The surface that the binder covers is mostly helical, taking in the target's N-terminus, neighboring helices and adjoining loops, with a mix of nonpolar, polar and charged side chains. The target is an integration host factor-like helix-two turn-helix domain-containing protein from an Actinomycetes bacterium. The binder is a 114-residue nanobody, whose framework carries three variable loops, CDR1, CDR2 and CDR3.

Target sequence: MSPALLTELRHEIASLCRQIASGQRSFVSLISLSESSRTAAESYVYVVKALEAEPRIGKVRARRIMTDIGIAERCNIGSLTAHQVEQLKAALHS

Starting binder: QVQLVESGGGLVQAGGSLRLSCAASGSTFSLGLMGWYRQAPGKQRELVAAILGDTKTDYADSVKGRFTLSRDNAKNTVYLQMNSLKPEDTAVYYCNVLLPREYWGQGTQVTVSS

Computed backbone of the complex, before any changes:
């Protein structure tokens, strides 16, 4: 473990979550990126943390969505299957 | 399930070079935080070099300028090029990856004789 690189990664993840919370980015746009297009922060952020950052979702609904789909709370964005990505998109489509 | 397979260790004279390889299998982690650690007899394990993404690297001061870390994402492999080797570089070298969990290889012995 590199302390310097871990600190940088944590900072980038926090920034990503702030961008989602502000509406600068959306959770759906994040999970729509291809593996080759993602940064480390975009791959390593927990699904629950990115999803709950959405202004209209929040902590309770985020966990309910994930439970209904069967996504573990410590699942990273980069670990989502294509099927799980489609299930998340469907749950968030109004 | 991630498996890490290290290779490239061996015996070399001081001033020589070795290239260590760490091949990863079992999933997609092309942007993972990967690195090399080493443990010499009677010493604590220490960071040698780490890479995040394609361009962000961190090197121990003792190896800076002599060791170069690189990554081949098509082969899911990280390389450590070790030049100008010194007897104090003698250690077991371990590959490591963080993919929400930390995974370690079994280690490869590097021995540098004077």
């Amino acid at each position: 473990m590199s302390p310097a690189l871990l600190t940088e990664l944590r900072h980038e993840i926090a920034s990503l979550c702030r961008q989602i919370a502000s509406g600068q980015r959306s959770f759906v746009s994040l999970i729509s990126l291809s593996e080759s297009s993602r940064t480390a922060a975009e791959s390593y952020v927990y699904v629950v943390k990115a999803l709950e950052a959405e202004p209209r979702i929040g902590k309770v609904r985020a966990r309910r969505i994930m439970t209904d789909i069967g996504i573990a709370e410590r699942c990273n964005i980069g670990s989502l299957t294509a099927h799980q990505v489609e299930q998340l998109k469907a749950a968030l489509h109004s | 399930q991630v498996q890490l397979v290290e290779s490239g260790g061996g015996l070399v004279q001081a001033g020589g070079s070795l290239r260590l390889s760490c091949a990863a299998s079992g999933s997609t982690f092309s942007l993972g935080l990967m690195g090399w650690y080493r443990q010499a007899p009677g010493k604590q394990r220490e960071l040698v070099a780490a890479i995040l993404g394609d361009t962000k690297t961190d090197y121990a001061d003792s190896v800076k300028g002599r060791f170069t870390l690189s990554r081949d994402n098509a082969k899911n492999t990280v390389y450590l090029q070790m030049n100008s080797l010194k007897p104090e570089d003698t250690a077991v070298y371990y590959c490591n990856v963080l993919l929400p969990r930390e995974y370690w290889g079994q280690g490869t012995q590097v021995t540098v004789s004077s």

Residues are numbered sequentially along each chain, not by an antibody scheme. Every structure and every change in binding described here is a prediction, with no measurement behind it. Each mutant is made from the running best binder and compared with it, beginning with the starting design.

## Mutant 1

Adding Ile51Tyr/Leu52Phe/Pro100Lys to the binder is predicted to make binding weaker. Two aliphatic side chains in CDR2 become larger aromatic ones, and CDR3 trades a rigid proline for a flexible, positive lysine. Neither the starting design nor this mutant can be placed reliably on the target, so contacts cannot explain the difference.

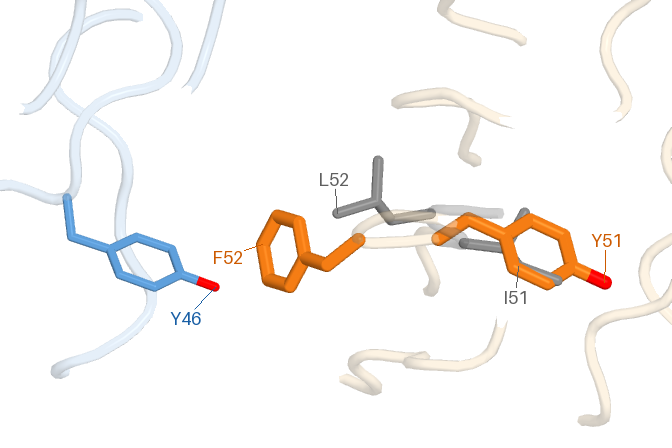
Leu52Phe and Ile51Tyr with target Tyr46, the old binder laid onto the new pose, showing old side chains in gray, new ones in orange and target residues in blue. Here and below, any dashes link polar atoms that lie close in one sampled model; some don't hold up in repeat predictions, and the text doesn't count them.

## Mutant 2

With Ser30Lys/Leu31Tyr/Ala50Pro, predicted binding goes down. CDR1 gains a charge and an aromatic ring, while CDR2 gains a proline. Proline cannot donate a backbone hydrogen bond and may disturb the local structure, but without a dependable model of the complex this remains a guess.

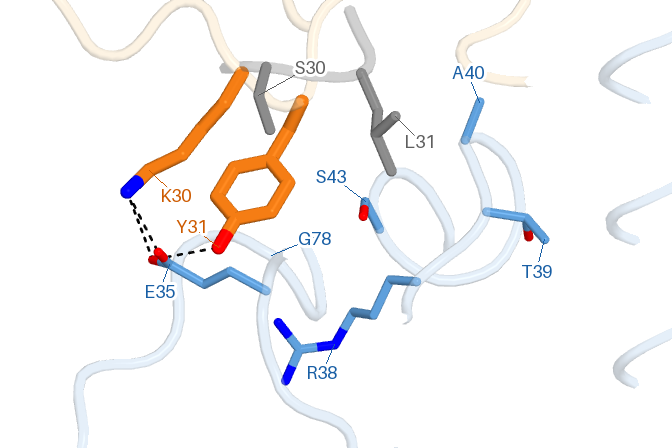
Leu31Tyr and Ser30Lys with target Glu35, Arg38, Thr39, Ala40, Ser43 and Gly78.

## Mutant 3

What Thr28Tyr/Asp58His/Pro100Asn is expected to do to binding is weaken it. The replacements add bulk to CDR1, remove a negative charge from CDR2 and loosen the backbone of CDR3. The binder's position stays uncertain, as does the cause of the loss.

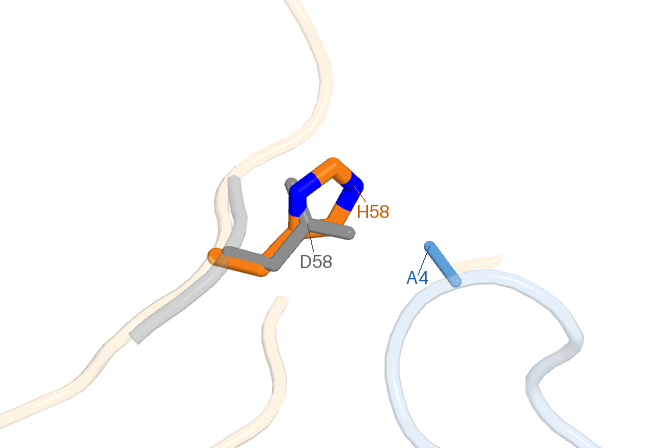
Asp58His with target Ala4, the old binder superimposed on the new pose.

## Mutant 4

Next comes Phe29Trp/Leu33Tyr/Leu52Lys. This binder is predicted to bind more weakly than the running best. Two CDR1 side chains grow and acquire polar groups, and a nonpolar CDR2 residue becomes charged. There are no trustworthy contacts to show which change matters.

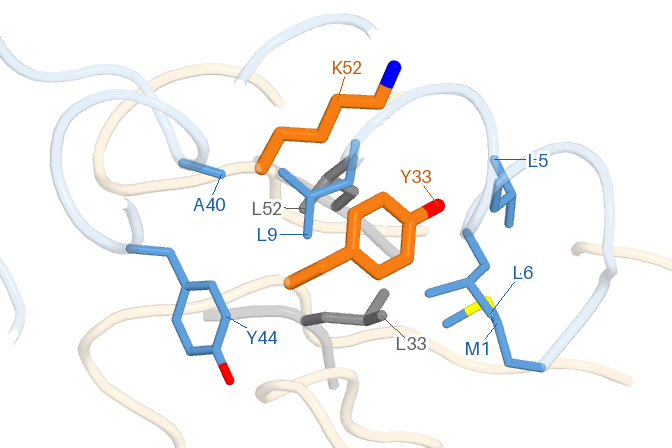
Leu33Tyr and Leu52Lys with target Met1, Leu5, Leu6, Leu9, Ala40 and Tyr44.

## Mutant 5

For Leu52Lys/Leu98Tyr, the predicted direction of binding is downward. A CDR2 leucine again becomes lysine, this time alongside a bulkier side chain in CDR3. Lysine at 52 now appears in two losses, but neither isolates it or yields a well-defined complex.

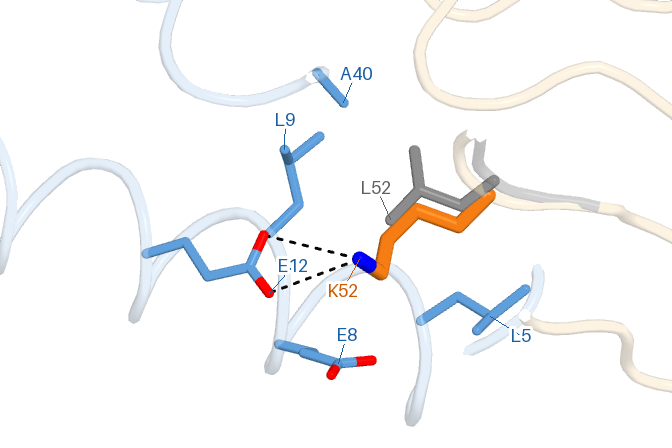
Leu52Lys with target Leu5, Glu8, Leu9, Glu12 and Ala40.

## Mutant 6

Introducing Thr28Val/Leu31Lys/Ile51Pro is expected to make binding weaker. CDR1 loses a hydroxyl and gains a positive charge, and proline restricts the CDR2 backbone. How these loops meet the target is unresolved.

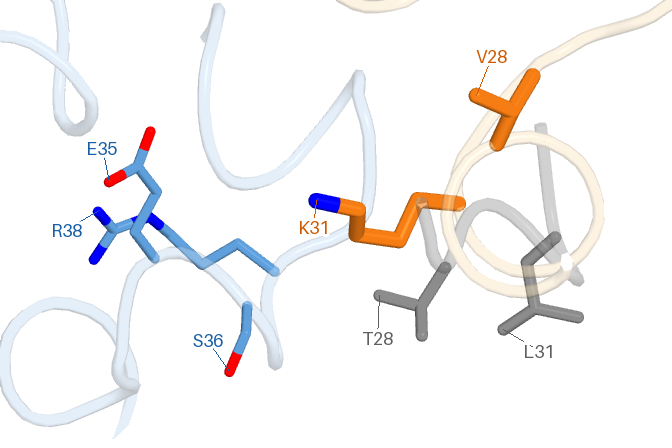
Leu31Lys and Thr28Val with target Glu35, Ser36 and Arg38, the old binder laid onto the new pose.

## Mutant 7

With Ile51Val/Leu52Glu, computed binding falls. Both replacements lie in CDR2, one trimming a carbon and the other exchanging hydrocarbon for a carboxylate. The second is the larger chemical change, though no reliable interface ties the loss to it.

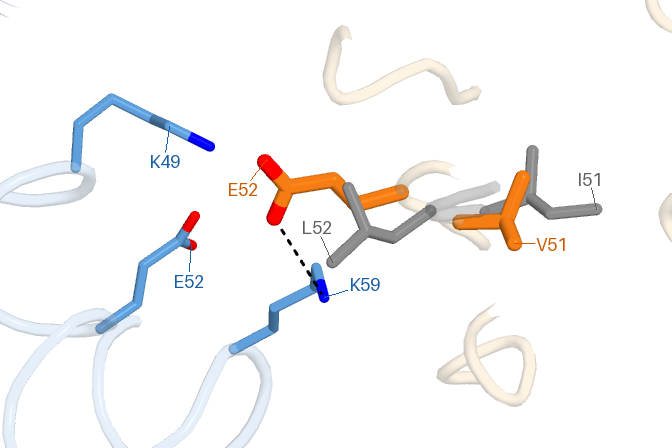
Leu52Glu and Ile51Val with target Lys49, Glu52 and Lys59, the old binder superimposed on the new pose.

## Mutant 8

The predicted effect of Ile51Pro/Pro100Leu is to weaken binding. CDR2 gains a proline while CDR3 loses one, which may reshape both loops. Again the binder has no settled placement from which to read a cause.

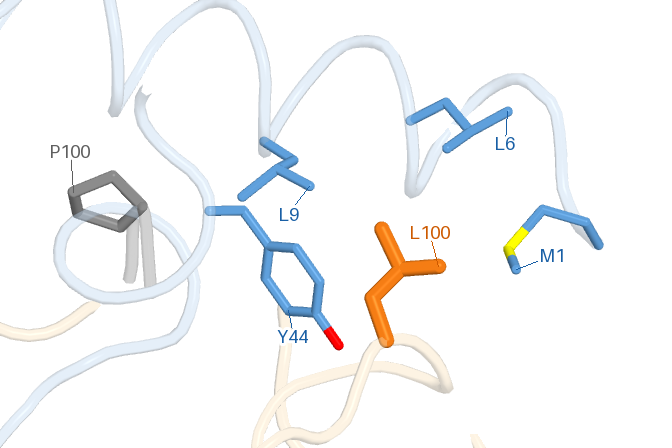
Pro100Leu with target Met1, Leu6, Leu9 and Tyr44, the old binder laid onto the new pose.

## Mutant 9

Consider Leu31His/Ile51Asn. This binder is expected to bind more weakly than the running best, which is still the starting design. A nonpolar residue turns polar in each of CDR1 and CDR2, and the complex is too uncertain to interpret.

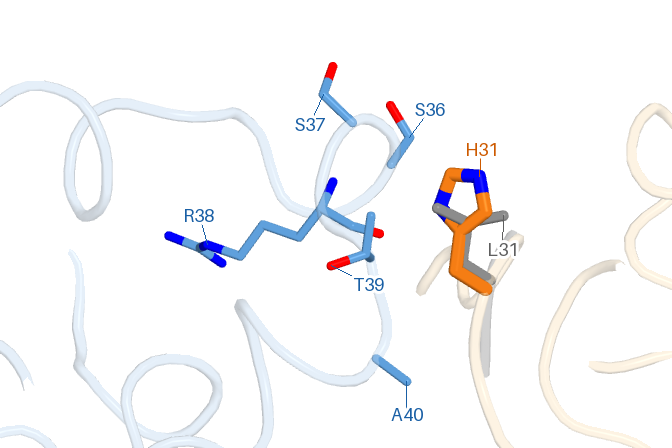
Leu31His with target Ser36 through Ala40, the old binder superimposed on the new pose.

## Mutant 10

For Gly32His/Leu98Pro, the predicted direction of binding is sharply upward. Where the starting design has no definite placement, this mutant forms a clear interface. In CDR1, His32 packs against target Thr39, Ala40 and Tyr44, and its backbone hydrogen bonds to Tyr44. In CDR3, Pro98 rests on target Met1.

Histidine offers a ring for packing where glycine has no side chain, and proline's compact nonpolar ring suits a methionine. Both also limit backbone freedom, which may help hold the loops in a fitting shape. Because they arrive together, they share the credit. This mutant becomes the running best.

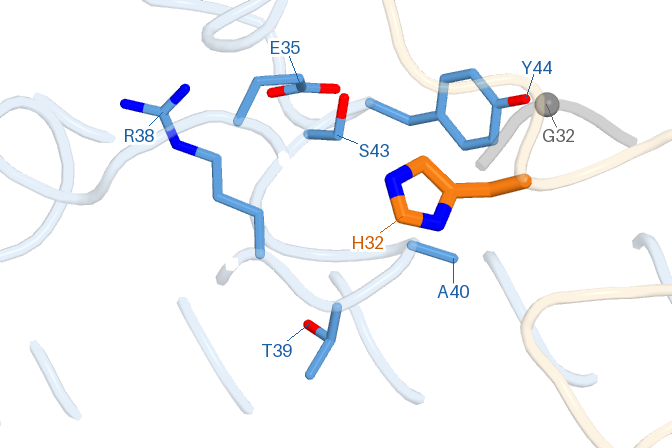
Gly32His with target Glu35, Arg38, Thr39, Ala40, Ser43 and Tyr44.

## Mutant 11

Adding Leu31Phe/Met34Val/Arg101Gly is predicted to make binding tighter. In CDR1, position 31 only grazes target Tyr44 and position 34 only grazes target Met1, both before and after. Position 101 in CDR3 has no lasting contact in either form.

The replaced residues' own contacts therefore do not explain the gain. Nearby, however, binder Phe29 now packs against target Ser43, suggesting that CDR1 settles a little differently. All three replacements are carried forward into the new running best.

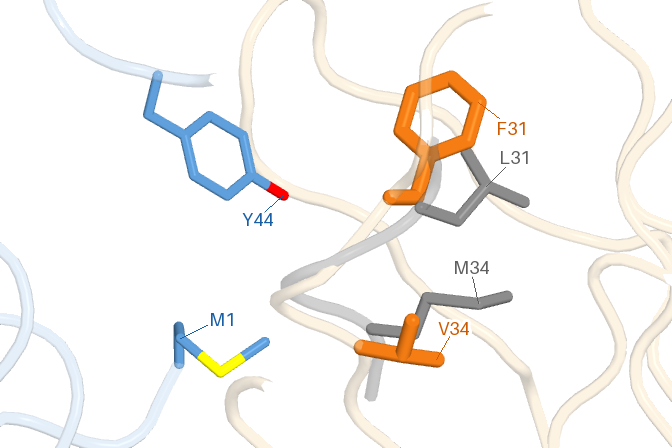
Met34Val and Leu31Phe with target Met1 and Tyr44.

## Mutant 12

With Phe29Leu/Phe31Tyr, predicted binding drops steeply. In CDR1, Phe29 lies against target Ser43, Tyr44 and Gly78, whereas the smaller Leu29 keeps no stable contact. Tyr31 takes over those same three target residues, and binder Leu33 picks up target Leu6.

Other contacts suffer. Binder Ser30 gains a different hydrogen bond to target Glu35 but loses its backbone bond and packing there, and binder His32 loses a hydrogen bond to the backbone of target Arg38. A reasonable inference is that covering this patch from position 31 pulls the loop out of alignment.

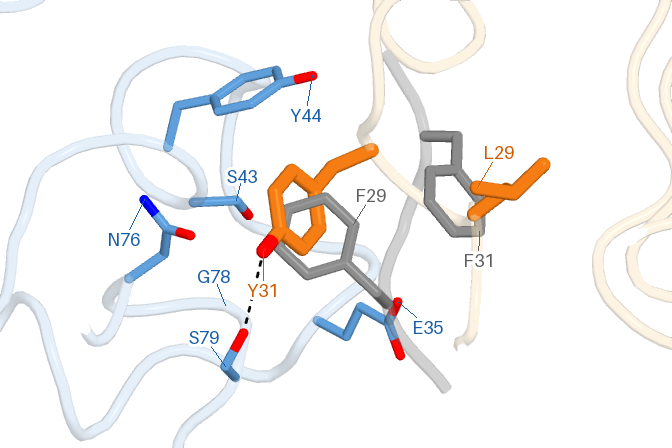
Phe31Tyr and Phe29Leu with target Glu35, Ser43, Tyr44, Asn76, Gly78 and Ser79.

## Mutant 13

What His32Gln/Asp54Ser does to predicted binding is leave it about as it is. In CDR1, Gln32 retains the hydrogen bond to the backbone of target Arg38, the packing against Ala40 and its own backbone bond to Tyr44. It gives up histidine's packing against Thr39 and Tyr44. Binder position 54, in CDR2, makes no persistent contact either way.

Glutamine's amide can donate a hydrogen bond at a reach similar to histidine's, so the bonding may matter more here than the ring. Neither replacement is carried forward.

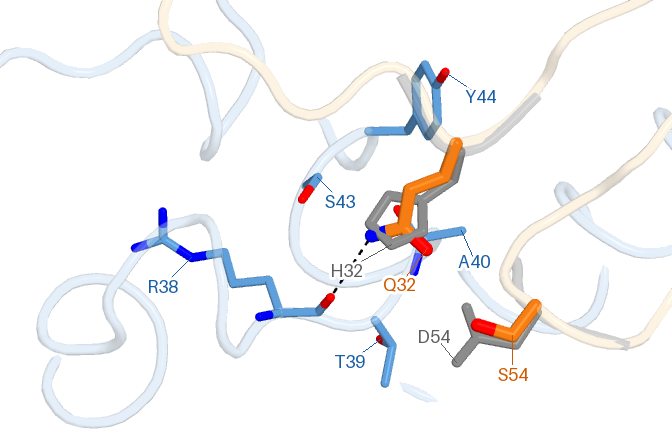
His32Gln and Asp54Ser with target Arg38, Thr39, Ala40, Ser43 and Tyr44.

## Mutant 14

Now take Leu33Asn/Lys56Pro. This binder is predicted to bind far more weakly than the running best. Leu33 in CDR1 nestles among target Met1, Leu5 and Tyr44, with a backbone hydrogen bond to Tyr44. Lys56 in CDR2 lies along target Glu8 and forms a salt bridge with Glu12.

The mutant can no longer be placed with confidence. Asparagine is a poor match for a nonpolar patch, and proline has neither lysine's reach nor its charge, so either replacement could account for the loss.

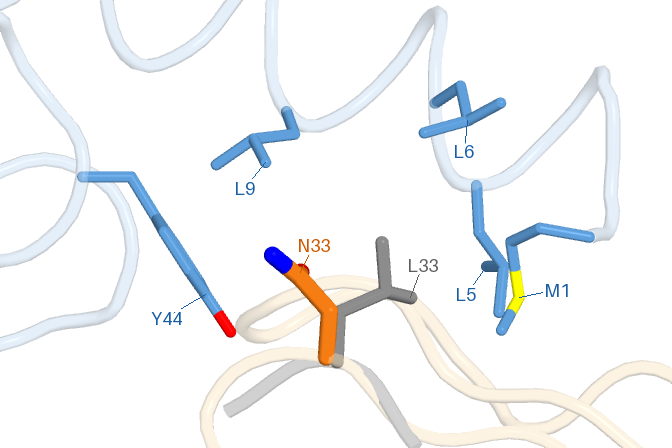
Leu33Asn with target Met1, Leu5, Leu6, Leu9 and Tyr44, the mutant laid onto the earlier pose.

## Mutant 15

For Ser30Thr/Leu33Tyr, computed binding moves sharply downward. In CDR1, Ser30 packs against target Glu35 and bonds to it through its backbone, while Thr30 merely brushes Glu35 and Tyr44. Tyr33 keeps the backbone bond to target Tyr44 and the contact with Leu5, but trades packing against Met1 and Tyr44 for Leu6.

The changes spread. Binder Leu47 gains target Met1 and Pro3, and binder Asp58 gains Met1. Meanwhile binder His32 loses its bond to target Arg38 and its packing against Thr39, and binder Tyr37 loses its bond to the Met1 backbone. The added bulk seems to shift the binder into a poorer fit, despite the new contacts.

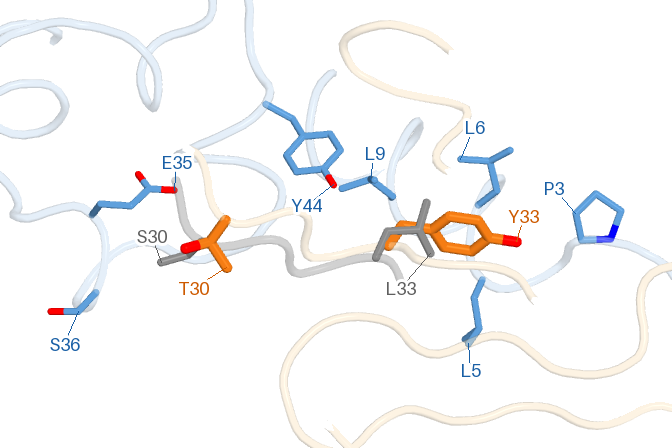
Leu33Tyr and Ser30Thr with target Pro3, Leu5, Leu6, Leu9, Glu35, Ser36 and Tyr44.

## Mutant 16

Putting Asp58Asn/Pro98Gly into the binder is expected to make binding much weaker. Asp58 in CDR2 hydrogen bonds to target Ser2 and packs against Ser2 and Leu5, while Asn58 keeps only Leu5. In CDR3, Gly98 hardly reaches target Met1, on which Pro98 rests.

CDR1 also suffers, as binder Phe29 loses target Ser43, binder Ser30 its backbone bond to Glu35, and binder His32 its bond to Arg38. An amide accepts hydrogen bonds less strongly than a carboxylate, and glycine lacks proline's surface and stiffness. Together they may loosen the hold on the target's N-terminus enough to unsettle CDR1.

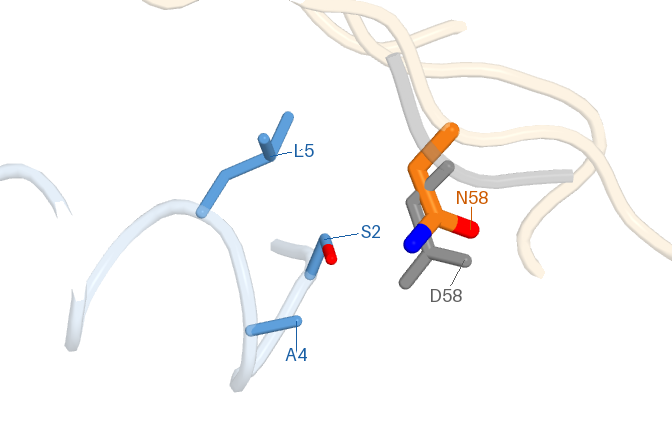
Asp58Asn with target Ser2, Ala4 and Leu5.

## Mutant 17

With Phe31Leu/His32Gln/Val34Pro, predicted binding falls a long way. Before these CDR1 changes, His32 engages target Arg38, Thr39, Ala40 and Tyr44, while Phe31 and Val34 only skim the target. Afterward, no dependable interface remains.

Leucine at 31 is compatible with the interface in mutant 10, as is glutamine at 32 in mutant 13. Suspicion therefore falls on Pro34, which may distort the backbone beside binder Leu33, although it is not tested alone.

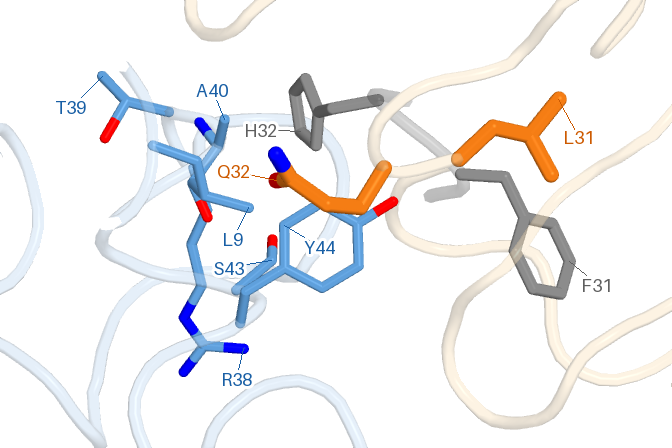
His32Gln and Phe31Leu with target Leu9, Arg38, Thr39, Ala40, Ser43 and Tyr44, the mutant laid onto the earlier pose.

## Mutant 18

The expected effect of His32Tyr/Gly35Ile/Leu52Lys is to weaken binding greatly. In the running best, Leu52 of CDR2 packs against Leu5, Glu8 and Leu9 on the target's first helix, and Gly35 of CDR1 lightly touches target Met1. The mutant has no well-defined placement.

Tyrosine may be too long to reproduce the bond from binder His32 to target Arg38, and isoleucine adds bulk where there is none. Lysine might complement target Glu8, but would also bring a charge up against two leucines. These effects cannot be separated.

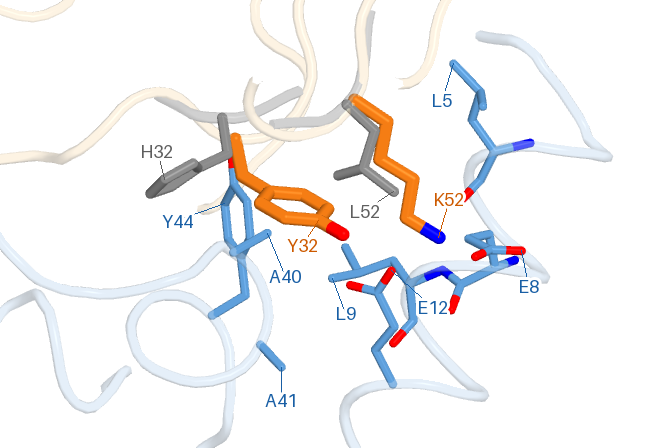
His32Tyr and Leu52Lys with target Leu5, Glu8, Leu9, Glu12, Ala40, Ala41 and Tyr44, the mutant laid onto the earlier pose.

## Mutant 19

Consider His32Tyr/Leu52Asn. This binder is predicted to bind far more weakly than the running best. The contacts of binder His32 around target Ala40, and of binder Leu52 along the first helix, give way to an uncertain complex. A large loss thus occurs even with binder Gly35 intact. An oversized ring at 32, a polar side chain at 52, or both may be responsible.

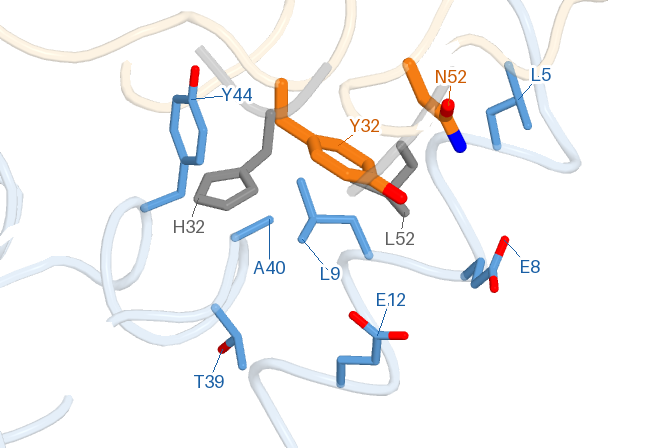
His32Tyr and Leu52Asn with target Leu5, Glu8, Leu9, Glu12, Thr39, Ala40 and Tyr44.

## The overall best

The best design is mutant 11, which differs from the start by Leu31Phe/Gly32His/Met34Val/Leu98Pro/Arg101Gly. It has a confidently modelled interface and is predicted to bind far more strongly than the starting design.

Final binder: QVQLVESGGGLVQAGGSLRLSCAASGSTFSFHLVGWYRQAPGKQRELVAAILGDTKTDYADSVKGRFTLSRDNAKNTVYLQMNSLKPEDTAVYYCNVPLPGEYWGQGTQVTVSS

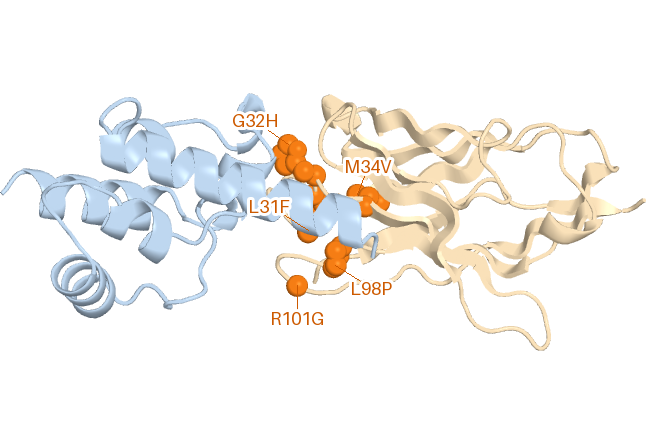
The whole final complex, with the target pale blue, the binder pale orange and side chains that differ from the start as orange spheres.

## What this target wants

The predictions favor a CDR1 fitted around target Tyr44. That means an aromatic ring at binder position 29, a small serine at 30 against target Glu35, a medium-sized hydrogen bond donor such as histidine or glutamine at 32, and leucine at 33. From CDR3, Leu99 adds further packing against that tyrosine.

Along the target's first helix, they favor a binder with nonpolar Leu52 against target Leu5 and Leu9, and positive Lys56 opposite target Glu12. At the N-terminus, binder Asp58 and framework Leu47 meet target Ser2, while binder Pro98 and framework Tyr37 hold target Met1.

Since every mutant combines replacements, these preferences are inferences. On that footing, the predictions argue against shrinking binder Phe29, placing tyrosine at 32 or 33, making 33 or 52 polar, introducing proline at 34 or 56, and giving up Asp58 and Pro98 together. They also disfavor new contacts that come at the expense of the hydrogen bonds from CDR1 to target Glu35 and Arg38.